Reshaping a minibinder against the flagellar assembly factor FliW

A phenylalanine on a short helix of FliW, a flagellar assembly factor from Syntrophomonadaceae, lay against two consecutive prolines of a 63-residue minibinder. On one side of this contact the binder paired a short strand with the target, and on the other it laid helices across a largely hydrophobic surface. Nothing here was measured: every structure and every effect on binding was predicted.

Target sequence: MKLKSRHLGEIDIDDNQIIIFPEGIPGFEDEKQFVILPLEQESPFYYLHAVTNPDLCLLLSIPFVFFPDYQMELPGSVLENLKVEEDTEELVVFVVLTVPEDFKKTTANLLAPVIINPAQKCGLQFVPGTSSYTTRHPIFPDKPSPQKQAAAGQGL

Starting binder: SRSSRRIGPPRRMRKFFRESREEYIEYLEELIERLEERGAENDIVVIRIIAILEEFIEILEEQ

Structure prediction before any mutation:
């Protein structure tokens, strides 16, 4: 089938690439069909693109590239919605990146990961009730100025 | 029967970041080259991703 994308143009996709989001994603609850397209071979970056909305394209990353300690507990209700069974081997975890013109201000939504069950071809964006993560977590640390850092470290 | 499932980094990825930093940097450099070859000059998202990767490599090299 053909996917129409404002960003990517017209792309041929196979129907077996379609992933069902039964509740859509927050803000786009009516979009149920998505594809996940790598930016490049062996890339941790992907597009999440709605099949029927040419304007809905999100940039995803595997979170562990930038956040090696990222972890989260998925409650049983979420596992049921993902159709996780005893023989379900893997879930795939992505986070949405927001990449502004100043790329040093790039953020990741660590609070609400996008989770895929590839065996069942379904996904959801999980929003936990409580979390220490934020929706706009910077991927680059702020560095103290050398003058401030030198003063703190010298302790005269 | 209610079990939760923890998701987090594979142990191999944490060791790779700390113990195989040169190999990780080489992977990121090769990824940049592939992104450049696909015609990055016509895709603002790809241009910004390349810049992110270049900055991330500099951070890894400072460690």
């Amino acid at each position: 089938m053909k996917l129409k994308s404002r960003h990517l143009g017209e792309i041929d996709i196979d129907d077996n690439q379609i992933i069902i989001f039964p509740e859509g994603i927050p803000g786009f609850e009516d979009e149920k069909q998505f594809v996940i397209l790598p930016l490049e071979q062996e890339s941790p970056f992907y597009y999440l693109h709605a099949v029927t909305n040419p304007d809905l394209c999100l940039l995803l990353s595997i979170p562990f590239v930038f956040f090696p300690d990222y972890q989260m507990e998925l409650p049983g209700s979420v596992l049921e919605n993902l159709k996780v069974e005893e023989d379900t081997e893997e879930l795939v975890v992505f986070v949405v990146l927001t990449v502004p013109e100043d790329f040093k201000k790039t953020t990741a939504n660590l609070l609400a990961p996008v989770i895929i069950n590839p065996a069942q071809k379904c996904g959801l964006q999980f929003v936990p009730g409580t979390s220490s993560y934020t929706t706009r977590h910077p991927i680059f640390p702020d560095k103290p100025s050398p003058q401030k850092q030198a003063a703190a470290g010298q302790g005269l | 029967s209610r079990s939760s499932r923890r998701i987090g980094p594979p142990r191999r990825m944490r060791k790779f970041f700390r113990e195989s930093r040169e190999e990780y940097i080489e992977y990121l450099e090769e990824l940049i080259e592939r992104l450049e070859e696909r015609g990055a000059e016509n895709d603002i998202v790809v241009i910004r991703i390349i810049a992110i990767l270049e900055e991330f490599i500099e951070i890894l090299e400072e460690q």

Each step applied a few swaps to the current lead, the best design up to that point, and was judged against it. Swaps always refer to binder residues.

With G8S, P9I and E55Y installed, the starting design was predicted to become a superior binder. In the loop after the binder's strand, S8 settled against target Q71, which glycine had only grazed, and I9 kept the proline's contact with target F64 while adding P68. On the third helix, Y55 retained target F103 and F140 and reached K104. An aromatic ring plausibly suited those phenylalanines better than a carboxylate had, although the credit could not be divided. All three swaps were carried forward.

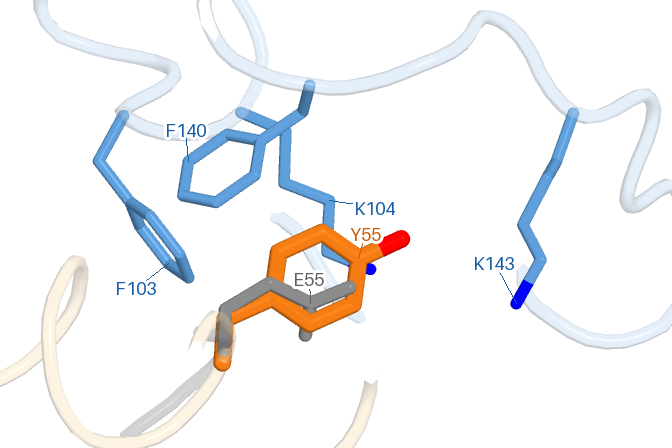
E55Y beside target F103, K104, F140 and K143, with the old side chain gray, the new one orange and target residues blue. These views use one predicted model apiece and draw its polar contacts as dashes; a bond that most other predictions lack is treated as absent in the text.

Scoring of Y24F and R38H, both on the second helix, placed the pair above the current lead in predicted binding. Removing the hydroxyl at position 24 cost a hydrogen bond to the backbone of target V65, while H38 traded arginine's salt bridge with target E40 for a hydrogen bond. Binder L35 gained contact with target L39, but these changes did not clearly explain the improvement. Both swaps joined the current lead.

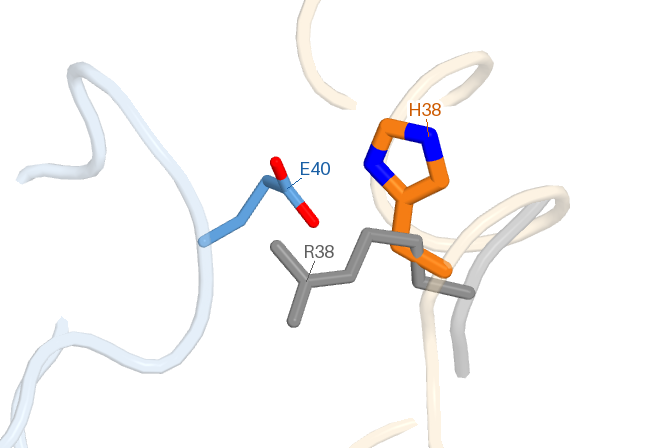
R38H next to target E40.

With S4R, F17I and R18I in place, the binder was expected to underperform the current lead. R4 lay against target P75 instead of hydrogen bonding to E73. On the first helix, I17 kept target F64 but lost V65, and I18 gave up both the packing on target P68 and the salt bridge to D69. Binder R6 also lost its salt bridge, so the cost may have been spread over several polar contacts.

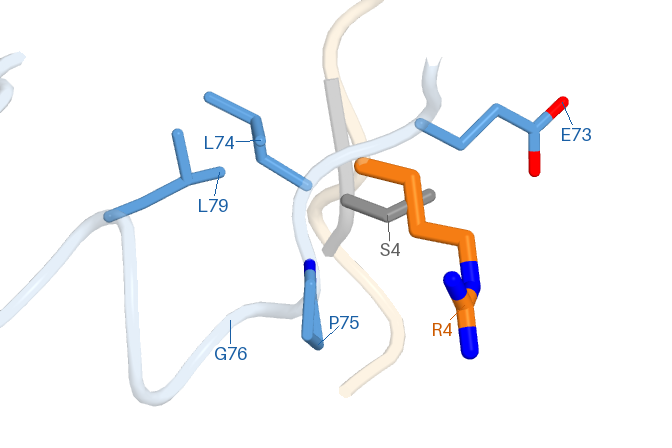
S4R near target E73, L74, P75, G76 and L79.

With L35Y, I49E and A51L installed, the design was predicted to be a far inferior binder. It could not be placed reliably on the target, so only the old contacts offered clues. L35 had rested on target L39 and E40, A51 on F103, and I49 on F45 and L59. Pressing a carboxylate against that last, nonpolar pair was a likely problem, since it would have to shed water without gaining a charged partner.

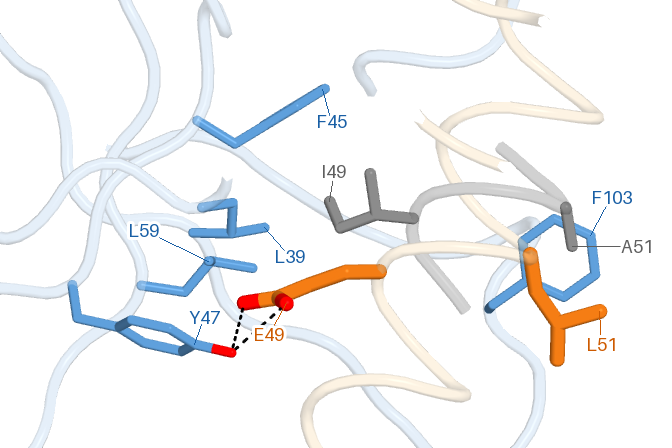
I49E and A51L with target L39, F45, Y47, L59 and F103.

Scoring of S4R, R34Q and I52A put the model below the current lead. This time R4 formed a salt bridge with target E73, but Q34 lost arginine's packing on target E40 and its hydrogen bond to the Q41 backbone. I52 had sat among target F66, V99, F103, T106 and F140, and alanine reached only F103 and F140. An underfilled hydrophobic pocket and a loosened second helix could both have contributed.

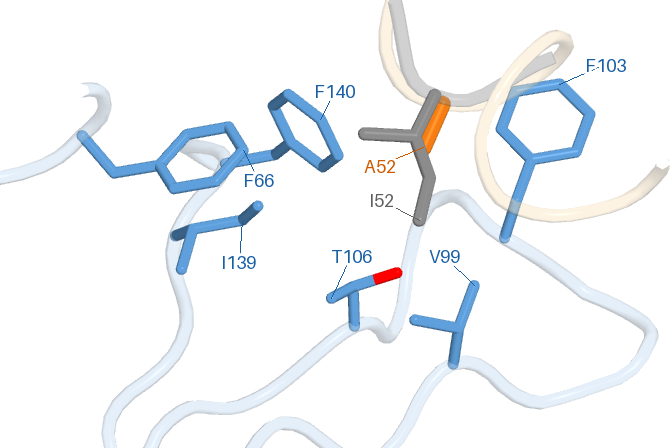
I52A amid target F66, V99, F103, T106, I139 and F140.

With R2W, F17N and L31F in place, the binder underperformed the current lead in the prediction. W2 spread over target L79, V84, E85 and E86, and F31 added target F45 to leucine's contacts. The polar N17, however, left target F64 and V65, and the binder's loop lost its hold on Q71 and P68. New aromatic contacts evidently did not guarantee a better design.

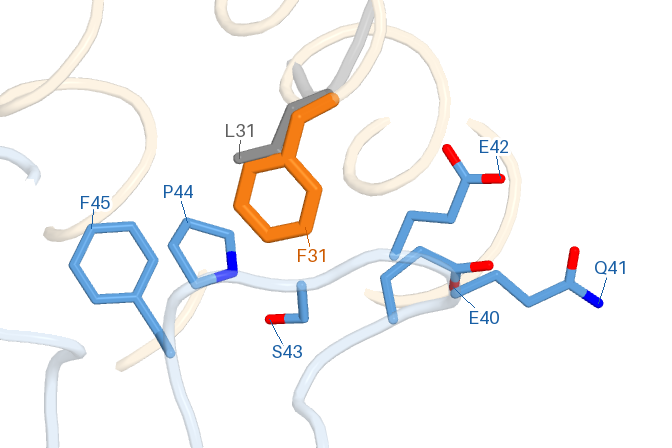
L31F along the target stretch from E40 to F45.

With R6Q and R48L installed, the design was predicted to prove a far inferior binder. Q6 kept a hydrogen bond to target Q71 but lost E73. On the third helix, R48 had donated hydrogen bonds to the backbone of target V99 and P100 and packed along that loop as far as E101, whereas leucine touched only V99. A hydrocarbon side chain cannot satisfy backbone carbonyls, which made R48L a strong suspect, though it was not tested alone.

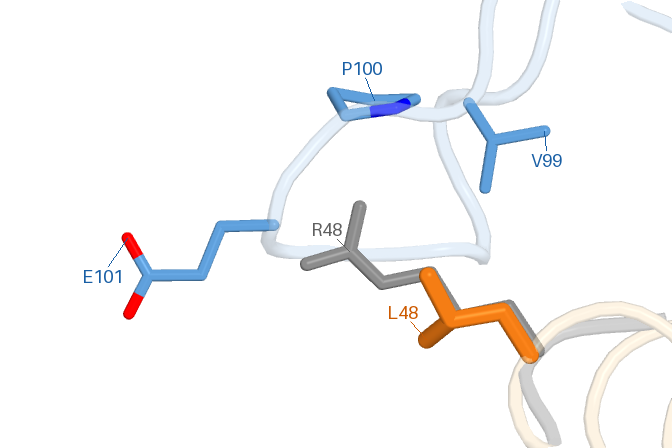
R48L beside target V99, P100 and E101.

Scoring of S4A, R34E and V45Q placed their predicted binding below that of the current lead. A4 had no hydroxyl to offer target E73, and E34 brought a negative charge close to target E40. At the start of the third helix, Q45 kept target Y47 but lost valine's contacts with H7 and L59. Each swap had a plausible cost: a missing hydrogen bond, charge repulsion and poorer packing.

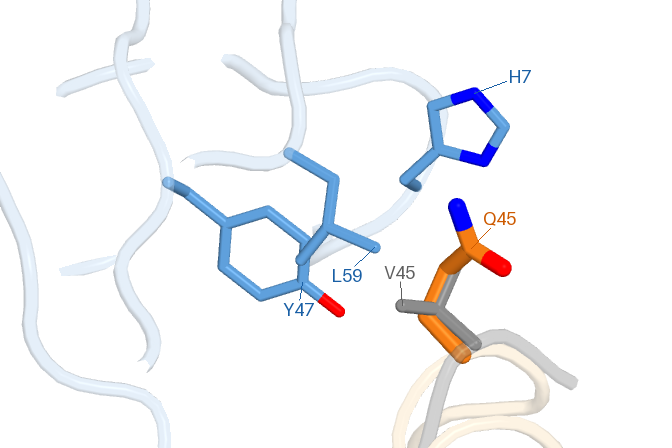
V45Q with target H7, Y47 and L59.

With R5W and L31V in place, the binder was expected to roughly match the current lead, which was retained. W5 preserved the strand's backbone hydrogen bond to target L74 and extended beyond L79 to V84, T88, E90 and L91. The smaller V31 held target S43 and P44 but let go of E40. Either the effects cancelled or neither mattered much.

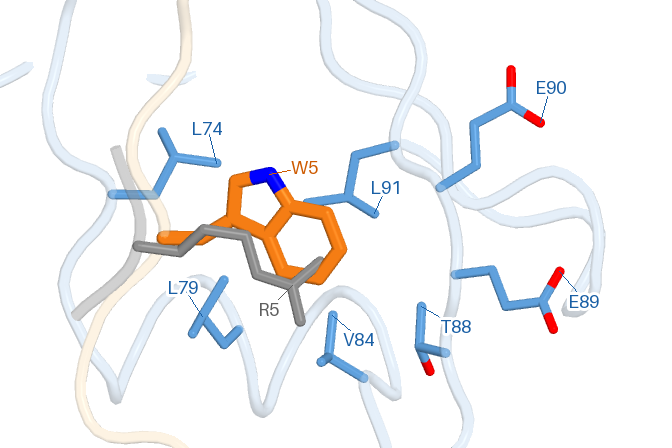
R5W near target L74, L79, V84, T88, E89, E90 and L91.

With R6I, I7V and F17L installed, the design was modelled as an essentially equivalent binder. I6 packed on target Q71 and E73 without arginine's polar bonds, and L17 only brushed target F64. V7 kept the backbone hydrogen bond to target M72 and still nestled against M72, L74 and V93, adding L91. The R6 salt bridge and the F17 ring thus seemed dispensable in this combination, which also pointed toward R48L as the cause of the earlier large drop.

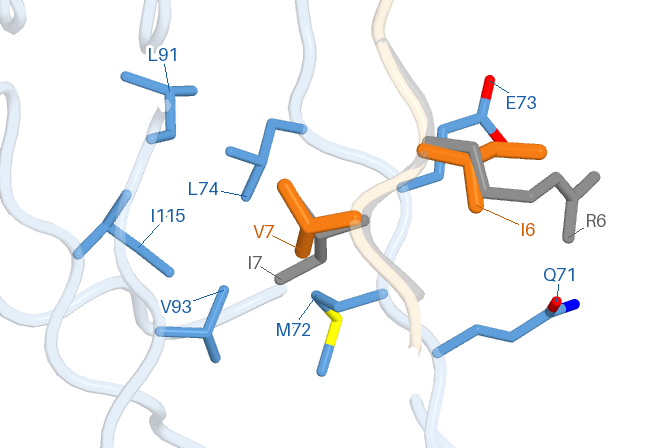
I7V and R6I with target Q71, M72, E73, L74, L91, V93 and I115.

Scoring of R5W and A51L left the model about level with the current lead. Tryptophan again covered the target surface from L79 to L91, and L51 touched target F103 just as alanine had. Leucine's apparent tolerance here shifted suspicion for its earlier setback toward I49E or L35Y.

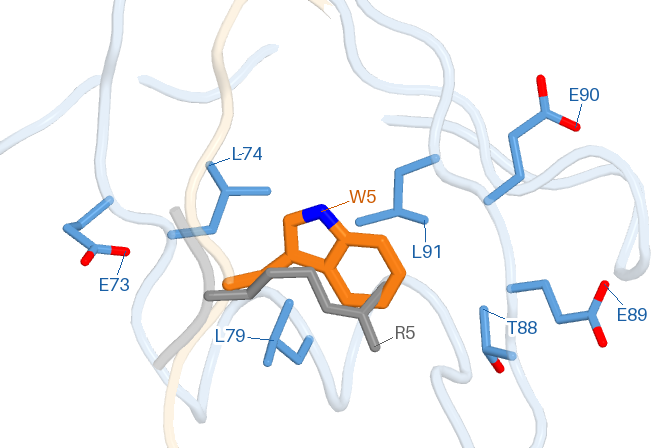
R5W beside target E73, L74, L79, T88, E89, E90 and L91.

With R5W and R6V in place, the binder approximately matched the current lead in predicted binding. W5 kept its backbone pairing and broad packing, while V6 replaced polar bonds to target Q71 and E73 with simple contact. Tryptophan had now enlarged the interface in three combinations without a net gain, suggesting that this extra surface was worth little.

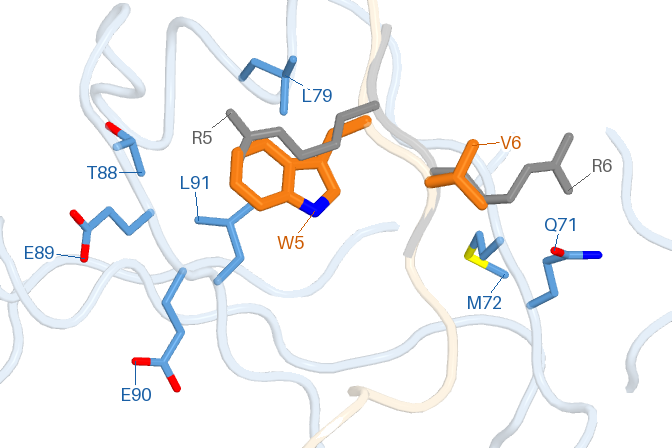
R5W and R6V with target Q71, M72, L79, T88, E89, E90 and L91.

With S1N and E62A installed, the prediction was for a more or less equivalent binder. Neither original residue had a lasting contact with the target. N1 merely grazed target E80 and A62 stayed clear, consistent with both chain ends lying outside the working interface.

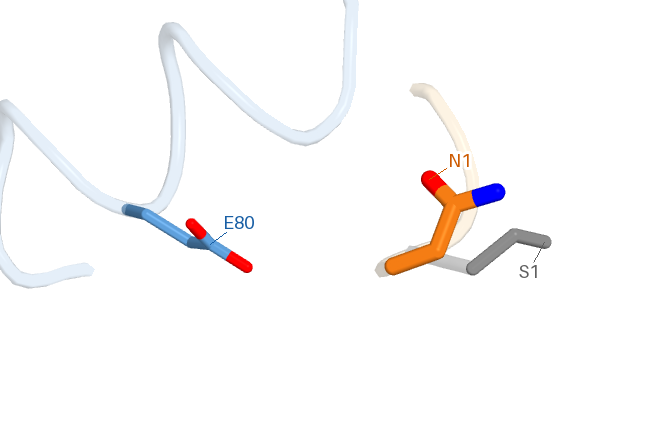
S1N near target E80.

Scoring of R5N, I9Y and R18F placed the modelled complex below the current lead. N5 kept arginine's contacts with target L74 and L79, but Y9 lost target P68, and F18 lost both P68 and the salt bridge to D69. The binder also shifted on the target. As with R18I, a nonpolar residue at position 18 accompanied a decline, hinting that the charge pair was useful.

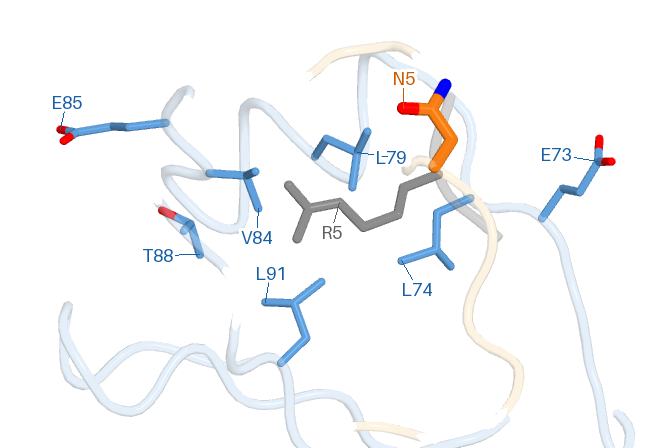
R5N with target E73, L74, L79, V84, E85, T88 and L91.

With F17E, L35V and D43Q in place, the binder was predicted to underperform the current lead. E17 left target F64 and V65 for P68, while V35 kept leucine's partners. In the loop before the third helix, D43 had hydrogen bonded to target H7 and Y47; the longer, neutral glutamine made neither bond, and binder V45 lost H7 as well. That loss, or a charge beside hydrophobic F64, could have explained the result.

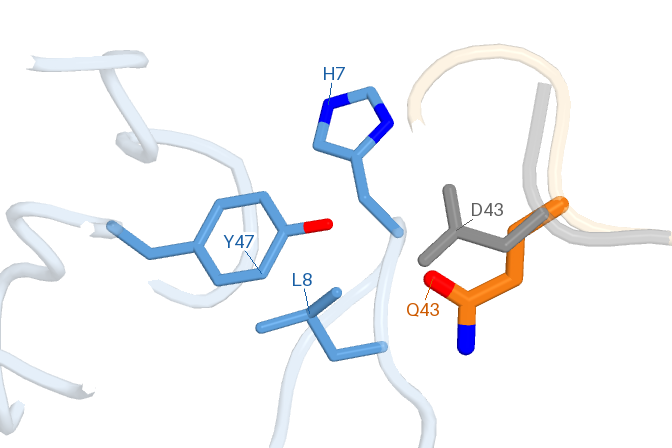
D43Q near target H7, L8 and Y47.

With R5E, R34W and E58S installed, the design was expected to be a far inferior binder, and no trustworthy arrangement on the target emerged. E58 had made no stable contact, so the other swaps were likelier causes. E5 would have carried negative charge toward target E85, E89 and E90, and W34 removed the arginine that had bonded to the target Q41 backbone.

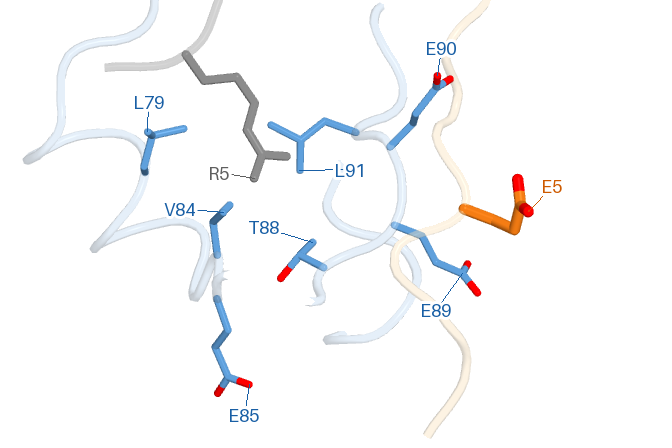
R5E, laid onto the earlier design's pose, near target L79, V84, E85, T88, E89, E90 and L91.

Scoring of R6I and I7W put predicted binding below that of the current lead. W7 still touched target M72, L74 and V93 and added Y70, but the backbone hydrogen bond to M72 disappeared, and neighbouring binder residues 5, 6, 8 and 9 all lost contacts. Since R6I had been tolerated beside V7, the bulky indole had probably pried the strand away.

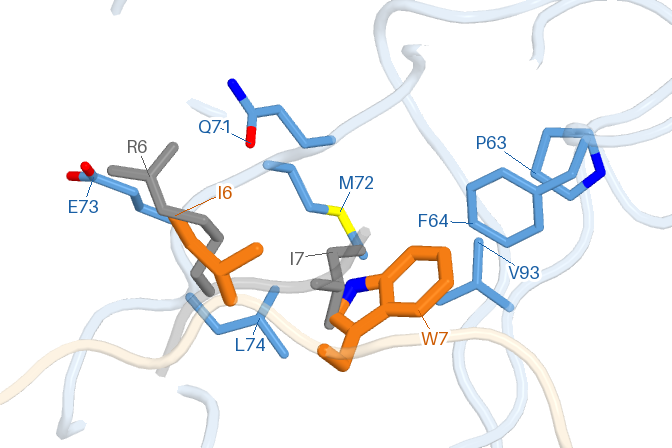
I7W and R6I with target P63, F64, Q71, M72, E73, L74 and V93.

The best design overall was the one from the second step, carrying G8S, P9I, Y24F, R38H and E55Y. It was predicted to bind better than the starting design, with a confidently modelled interface.

Final binder: SRSSRRISIPRRMRKFFRESREEFIEYLEELIERLEEHGAENDIVVIRIIAILEYFIEILEEQ

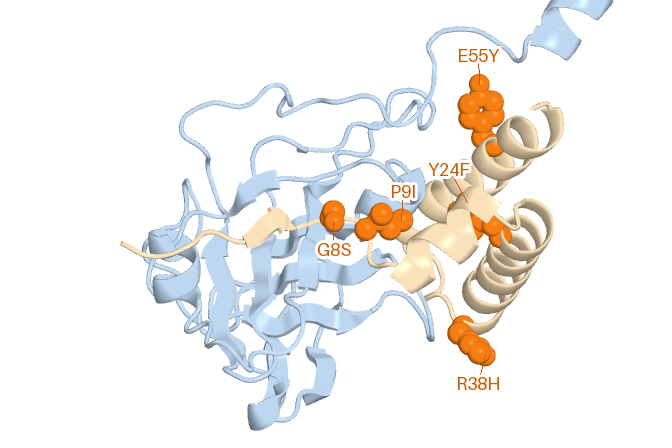
The final complex, with the target pale blue, the binder pale orange and the side chains that differ from the start as orange spheres.

Because the swaps came in groups, the preferences of individual positions remained inferences. The predictions favored a binder strand paired through positions 5 and 7 with the backbone of target L74 and M72, with isoleucine or valine at 7 and some freedom at 5 and 6. Along the third helix they favored nonpolar V45, I49 and I52 against target L59, F45 and the pocket around F103 and F140, with aromatic Y55 and F56 alongside. Hydrophobic residues at binder positions 9 and 17 suited the target's F64 region.

Around this core, the predictions favored well-placed polar groups: binder R48 on the backbone of target V99 and P100, D43 on H7 and Y47, R34 and H38 by E40, and R18 by D69. They disfavored designs that put acids near the target's glutamates, polar groups on its hydrophobic patches, alanine at binder position 52 or tryptophan at 7, and they gave no clear reward for simply covering more surface.